Engineering a nanobody against a STAS domain-containing protein

The target was a STAS domain-containing protein from Sphingomonadales, possibly a single domain of it: MFYRPIPQTQLLTKRIVVIATLDVPASYQVGSLMRQCATVMRNQCREANLQVTEVDMKMDLTGTLAVGSLLTKNRRRIGMAVTVRVPTMAIALEVRDRCEARVKRAIATAGITGMAAPYIADGDNGMPALPTFKS

The starting binder was a 118-residue nanobody: QVQLVESGGGLVQPGGSLRLSCVDSRSIISRSVPNWYRQAPGKERELVAALFTPRTINYADSVKGRFTISRDNAKNTVYLQMRDLKPEDTAVYYCNLLDVATFSDSPWGQGTQVTVSS

Modelled complex:
């Protein structure tokens, strides 16, 4: 690979986020899994030679609190974020997708049914523009 | 302050179509996970659709193939296109946004009533 150095002032600061929805009982200690997911995301960023400046996480996002439509199962929604200095948006998106894969693997290894979705917090995440509907 | 306004509900015959809209005054839809929920009389609120990414859309099994969640970032609007409506779809429909930049979710709005009856 041809190396071309990029000065630090040209790097982007991007927040890579994975939101996961977990099918777990109320007694499950989601904090440990959440920290493990954030760790595998940070490690993925470091393996890609990105400087990590911040790691954040939060449990009990939308869909986990007092949602009666889930009487037969508890669902927990957790968020993990890793902030990186990165040369381009394209690299950020690639590393984001790898972070999602690592998080899905960690959830599956824990024996948990769930889903995960990846984001860049301040960017277009590739969601398509909707056609205009005529009423 | 966050204010979501749902609209587009109404009375429709079985097999009909409606498009629900959810407008957000803070312009955060592009960095949010939009969700639609519904609550039928005497039942608990249930997730209908969640738009994570084009590759990751979660629909309730009862609405797959009939409902489509989508968004228009320029209009700060999230949509739920409902087709082939059935009486069991009768409910108040609510939207909700999870802001992935801050991990904050929006409070519930007033919702919009959908009634499917022959």
């Amino acid at each position: 690979m041809f190396y071309r150095p990029i000065p630090q002032t040209q790097l982007l600061t991007k927040r890579i986020v994975v939101i996961a929805t977990l099918d777990v009982p109320a007694s499950y200690q989601v904090g440990s899994l959440m920290r493990q997911c954030a760790t595998v995301m940070r490690n993925q960023c470091r393996e890609a030679n990105l400087q990590v400046t911040e790691v954040d996480m939060k449990m009990d996002l939308t869909g986990t609190l007092a949602v009666g439509s889930l009487l037969t199962k508890n669902r927990r929604r957790i968020g993990m974020a890793v902030t990186v200095r990165v040369p381009t948006m394209a690299i950020a998106l690639e590393v984001r997708d790898r972070c999602e894969a690592r998080v899905k693997r960690a959830i599956a290894t824990a024996g948990i049914t769930g889903m995960a979705a990846p984001y860049i917090a301040d960017g277009d995440n590739g969601m398509p523009a909707l056609p205009t509907f005529k009423s | 302050q966050v204010q979501l306004v749902e609209s587009g509900g109404g009375l429709v015959q079985p097999g009909g179509s409606l498009r629900l809209s959810c407008v957000d005054s803070r312009s955060i839809i592009s960095r949010s996970v939009p969700n639609w929920y519904r609550q039928a009389p005497g039942k608990e609120r249930e997730l209908v659709a969640a738009l994570f990414t084009p590759r990751t859309i979660n629909y309730a099994d009862s609405v797959k193939g009939r409902f489509t969640i989508s968004r228009d970032n320029a209009k700060n609007t999230v949509y739920l296109q409902m087709r082939d409506l059935k009486p069991e779809d009768t409910a108040v429909y609510y939207c909700n946004l999870l802001d992935v930049a801050t991990f904050s979710d929006s409070p519930w709005g007033q919702g919009t009533q959908v009634t499917v009856s022959s």

The site consisted mostly of target strands, where hydrophobic V17, I19, M115, A117 and Y119 lay among basic R15, K58, R75 and R77, together with a target loop running from L61 to A66. Numbering is sequential along each chain and follows no antibody scheme; residues belong to the binder unless assigned to the target. All structures and outcomes were computed predictions, and none was tested by experiment.

1. The first candidate carried N58→D in CDR2, where asparagine had rested against target M115. It ranked far higher than the start and became the best design so far. The pose shifted, and aspartate kept the methionine contact while forming a salt bridge with target R75. Because the two side chains are nearly the same size, the new charge was the likely source of the gain.

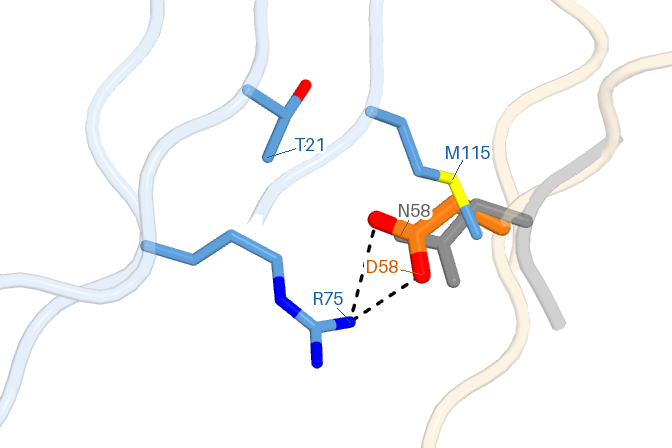
N58→D beside target T21, R75 and M115, with the old side chain in gray, the new one in orange and target residues in blue. Only one of the repeated predictions is pictured each time, with dashes for its possible hydrogen bonds; a bond that most other predictions lack is treated as absent in the text.

2. Y59→S shortened the neighboring CDR2 residue, which had only grazed target R75. The mutation was predicted to be neutral and was not kept. Serine made no lasting contact, while F52 met target M115 in a shifted pose. The tyrosine ring apparently contributed little.

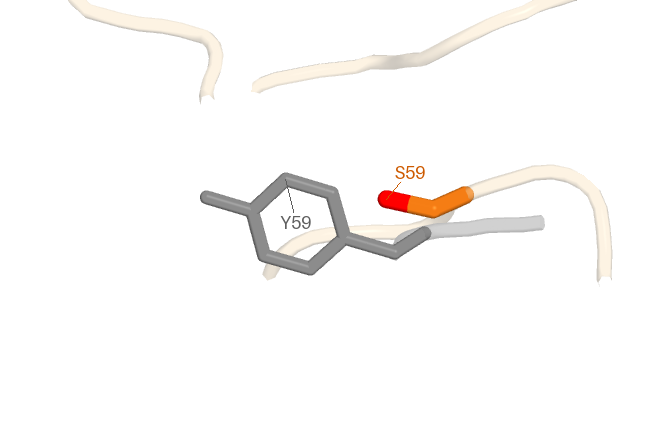
Y59→S, with no target residue near enough to be drawn.

3. N35→H, I57→M and A101→L changed one residue in each CDR. N35 had hydrogen-bonded to target R77, I57 had brushed target M115, and A101 had made a backbone hydrogen bond to target R15. This candidate ranked far lower than the best design so far. Both hydrogen bonds survived a shift in pose, H35 added contact with target T62, and M57 had no stable partner. The contacts did not explain so large a loss.

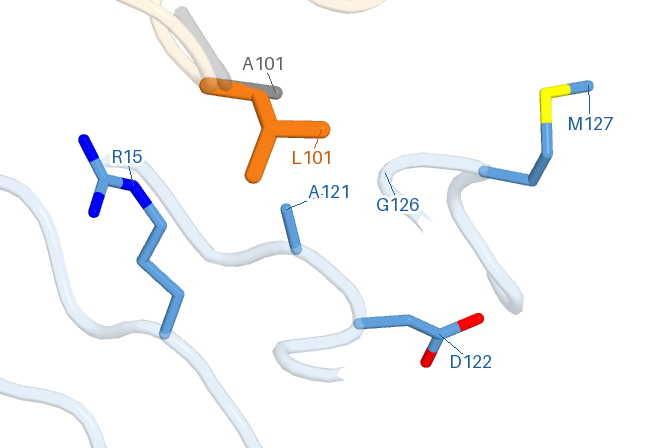
A101→L near target R15, A121, D122, G126 and M127.

4. T56→V in CDR2 was combined with D99→R and D105→F in CDR3. T56 had lain against target M115 and D105 against target T62, while D99 had no regular contact. The combination was predicted to be beneficial, and all three mutations were carried forward. In a shifted pose, V56 reached target A117 as well as M115, F105 covered target L61, T62 and G63, and framework Y37 gained a hydrogen bond to the backbone of target T62. R99 remained unengaged. Replacing polar groups with nonpolar surface plausibly improved packing at both patches, although no single mutation could be credited.

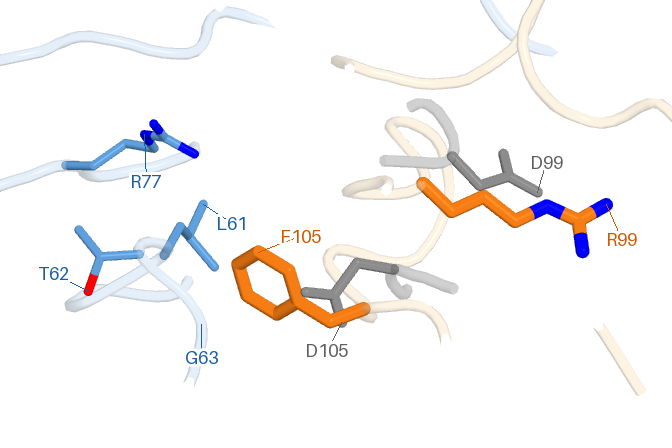
D105→F and D99→R, shown with target L61, T62, G63 and R77.

5. The next candidate joined I57→V, D58→N and the CDR3 mutation T102→Y. D58 had held the salt bridge to target R75, whereas I57 and T102 had only skimmed target M115 and N125, respectively. It ranked far lower. N58 retained target M115 but lost the bridge, V57 made no lasting contact, and Y102 merely brushed target A129, L130 and P131. F103 also lost its packing against target I19 and M57 and its backbone hydrogen bond to target K58. Given candidate 1, removing the charge probably accounted for much of the decline.

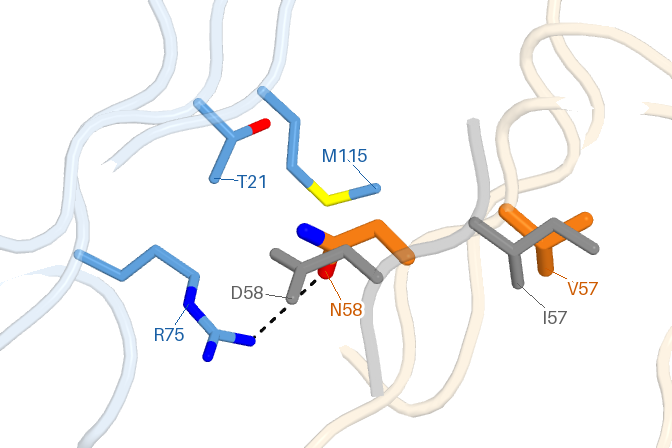
D58→N and I57→V beside target T21, R75 and M115.

6. I29→L and P34→L altered two CDR1 residues with no stable target contact, and Y59→S again removed a ring that had grazed target R75. This candidate ranked higher, becoming the best design so far with all three mutations. Neither leucine engaged the target, and S59 stayed marginal. Elsewhere, V33 moved from target Y119 to I19 and Y37 gained target T64, while R45 lost target L65 and F103 lost its backbone hydrogen bond to target K58. Since Y59→S alone had been neutral earlier, the leucines may have helped indirectly by reshaping CDR1.

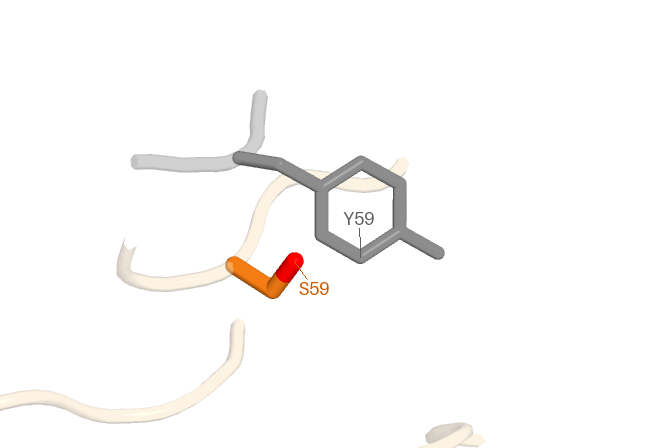
Y59→S, with no target residue within drawing range.

7. V56→A and D58→S were paired with V100→L in CDR3. V56 had covered target M115 and A117, D58 had bridged to target R75, and V100 had leaned on target Y119. The set was predicted to be strongly deleterious. The binder could not be placed reliably, so its new contacts were unknown. Serine cannot form the salt bridge and alanine offers less packing surface, but the larger leucine might also have interfered.

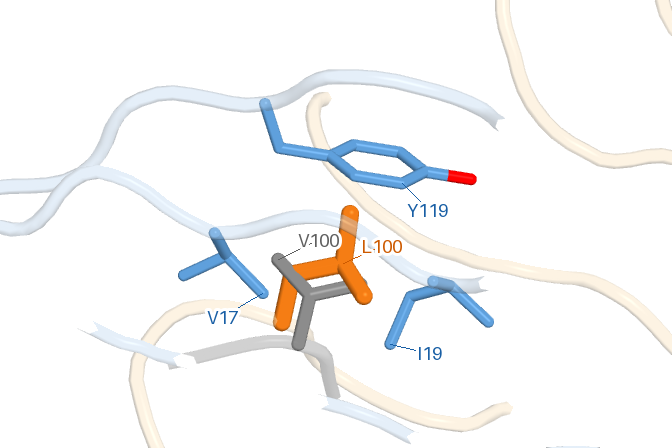
V100→L near target V17, I19 and Y119, with the variant superimposed on the earlier design's pose.

8. I57→M, D58→A and F105→H replaced, respectively, a light contact with target M115, the partner of target R75, and the ring covering target L61 to G63. The resulting design ranked far lower. Neither M57 nor A58 held a contact, and V56 lost target A117. H105 touched target G63 and hydrogen-bonded to the backbone of target L61. Binder D61 took up a salt bridge with target R75, but this and other new contacts apparently could not make up for the lost acid and reduced packing.

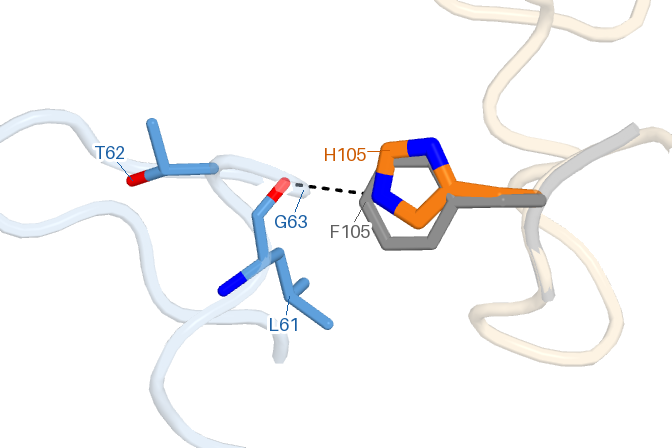
F105→H against target L61, T62 and G63.

9. V56→T and F105→D restored two starting residues, and S106→T changed a CDR3 position with no regular partner. Valine had contacted target M115 and A117, and phenylalanine the target loop. The predicted effect was strongly deleterious. T56 only skimmed its patch, D105 kept target T62 alone, T106 stayed unengaged, and Y37 lost target T64. Because R99 was still present, the result suggested that one or both hydrophobic residues had driven the gain in candidate 4.

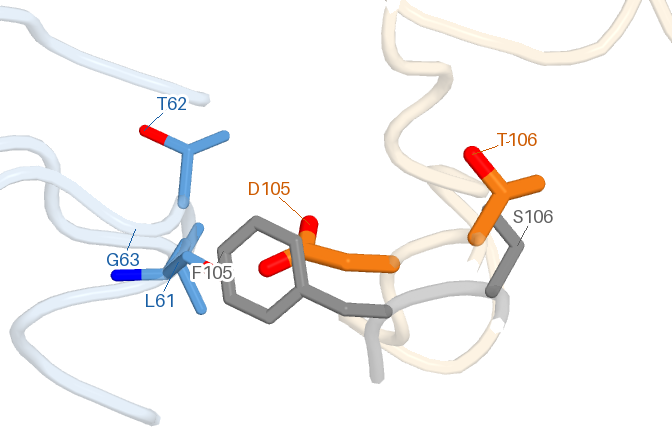
F105→D and S106→T beside target L61, T62 and G63.

10. R31→K in CDR1 accompanied F103→V and F105→Y in CDR3. R31 had brushed target I120 and D122, and F105 had covered the target loop. F103 had nestled among target V17, I19, D56, M57, K58, L61, G79, M80 and A81. This candidate ranked far lower, and no dependable pose emerged. Valine was probably too small to fill the space occupied by F103, although the other mutations could have contributed.

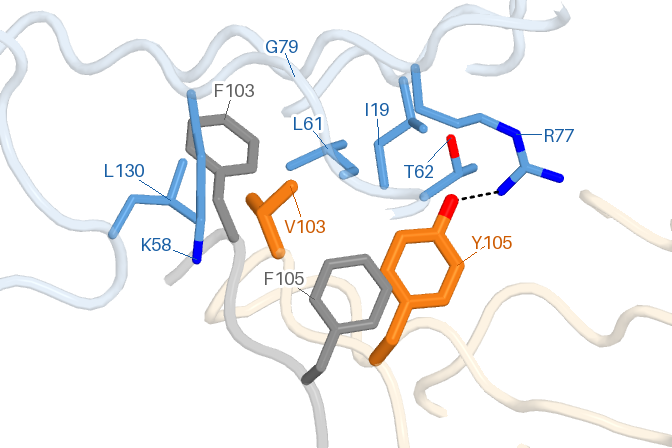
F103→V and F105→Y, shown with target residues including I19, K58, L61, T62 and G79.

11. S32→L enlarged a CDR1 residue that had made glancing contact with target Y119. On its own, it was predicted to be strongly deleterious. Leucine only grazed target L130, and the pose shifted. V33 moved from target I19 back to Y119, N35 lost its hydrogen bond to target R77, and Y37 lost target G63. The extra bulk seemed to displace neighboring contacts while adding little of its own.

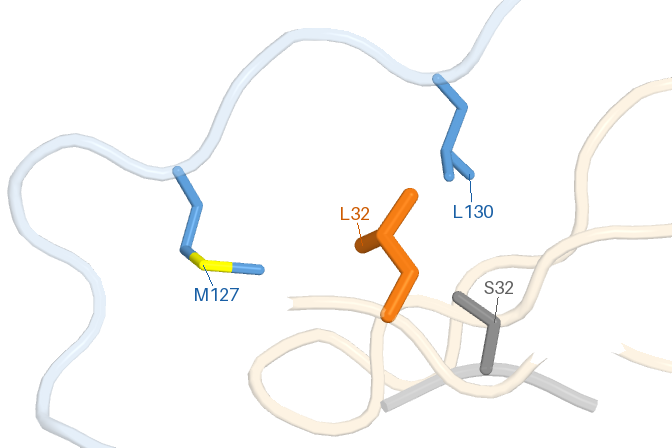
S32→L near target M127 and L130.

12. T53→S, I57→V and D58→E all fell in CDR2. T53 had lightly touched target A117 to Y119, I57 had brushed target M115, and D58 had paired with target R75. The ranking was essentially unchanged, and the mutations were not kept. E58 preserved the salt bridge and the target M115 contact, hydrogen-bonded to target T21 and reached target L71. S53 and V57 made no lasting contacts, V56 lost target A117, and F52 gained target M115. Negative charge at position 58 appeared to matter more than side-chain length.

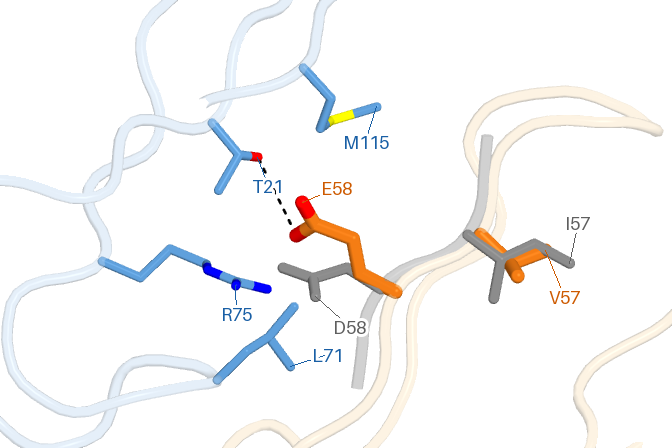
D58→E and I57→V with target T21, L71, R75 and M115.

13. F52→L in CDR2 came with A101→D and F103→W. F52 had contacted target I19, R77 and A117, with a backbone hydrogen bond to target Y119. A101 had bonded to target R15, and F103 had occupied its broad pocket. Together the mutations were predicted to be neutral, leaving the best design so far in place. L52 lost only target R77, and D101 gave up the hydrogen bond. W103 retained most pocket contacts and hydrogen-bonded to target D56, while R31, L47 and T53 gained contacts and V33 lost target I19. The pocket seemed to accept a larger aromatic ring, though gains and losses may have cancelled.

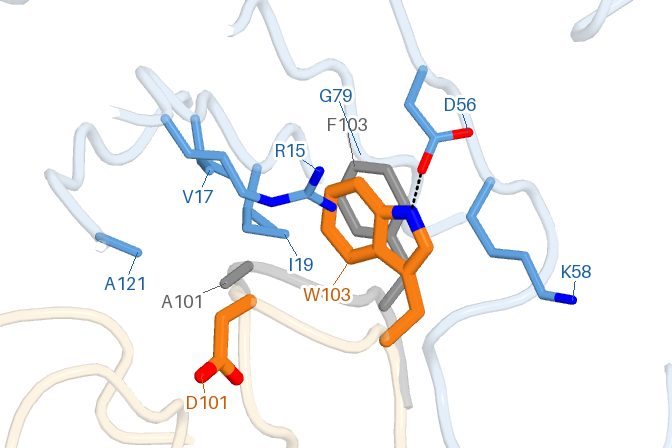
F103→W and A101→D among target R15, V17, I19, D56, K58, G79 and A121.

14. I28→T in CDR1 and R99→D changed residues without stable target partners, while F105→D removed the ring lying over target L61 to G63. The candidate ranked far lower. T28 and D99 remained unengaged, and D105 only skimmed target T62 and G63. V33 lost target I19, and Y37 lost target G63. As in candidate 9, a small charged group was probably a poor substitute for a broad nonpolar face against this loop.

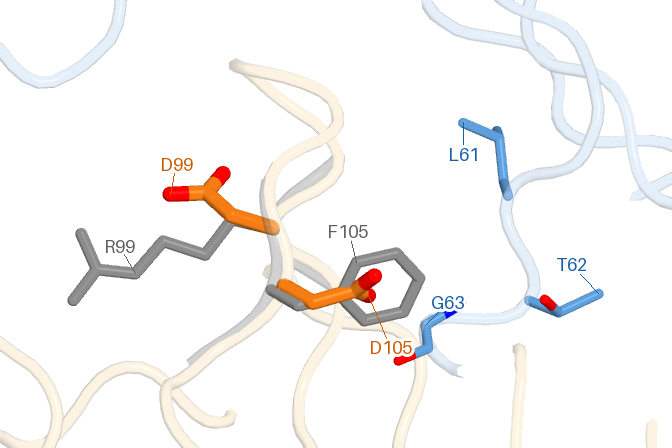
F105→D and R99→D, shown with target L61, T62 and G63.

15. S30→D in CDR1 was combined with A50→G and V56→I in CDR2. S30 had grazed target Y119, A50 had brushed target R77, and V56 had rested on target M115 and A117. These mutations were predicted to be strongly deleterious. D30 and I56 kept their predecessors' contacts, G50 had none, F52 gained target M115, and V33 lost target I19. Such modest changes did not clearly explain the decline, though glycine may have loosened the local backbone.

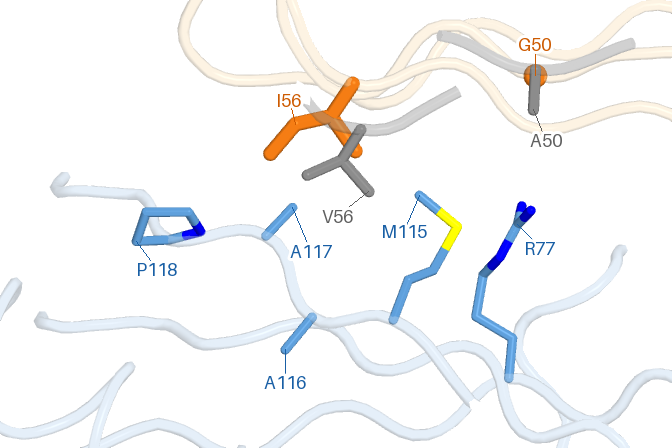
V56→I and A50→G near target R77, M115, A116, A117 and P118.

The best design overall was candidate 6, which carried I29→L, P34→L, T56→V, N58→D, Y59→S, D99→R and D105→F. It ranked far higher than the start, and its interface was predicted with confidence.

Its sequence was: QVQLVESGGGLVQPGGSLRLSCVDSRSILSRSVLNWYRQAPGKERELVAALFTPRVIDSADSVKGRFTISRDNAKNTVYLQMRDLKPEDTAVYYCNLLRVATFSFSPWGQGTQVTVSS

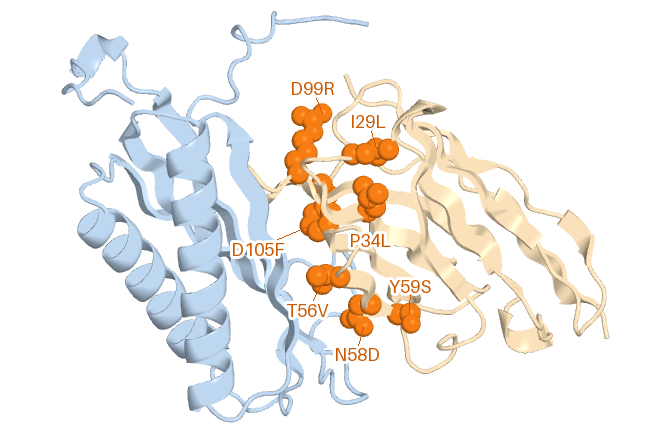
The final complex, with the target in pale blue, the binder in pale orange and side chains that differ from the start as orange spheres.

The predictions favored an acidic residue at binder position 58, facing target R75. This was the only gain isolated by a single mutation, and glutamate appeared to serve about as well as aspartate. They also favored a large aromatic residue at 103 in the pocket around target V17, I19 and G79, phenylalanine at 105 over target L61 to G63, and valine at 56 against target M115 and A117, although these preferences were inferred from combined mutations. Hydrogen bonds from N35, Y37, F52 and A101 and nonpolar contacts from V33, F52, L98 and V100 completed the modelled interface.

The predictions argued against removing the charge at 58 or placing bulky leucine at 32. With less certainty, they also disfavored shrinking 103 and making 56 or 105 more polar.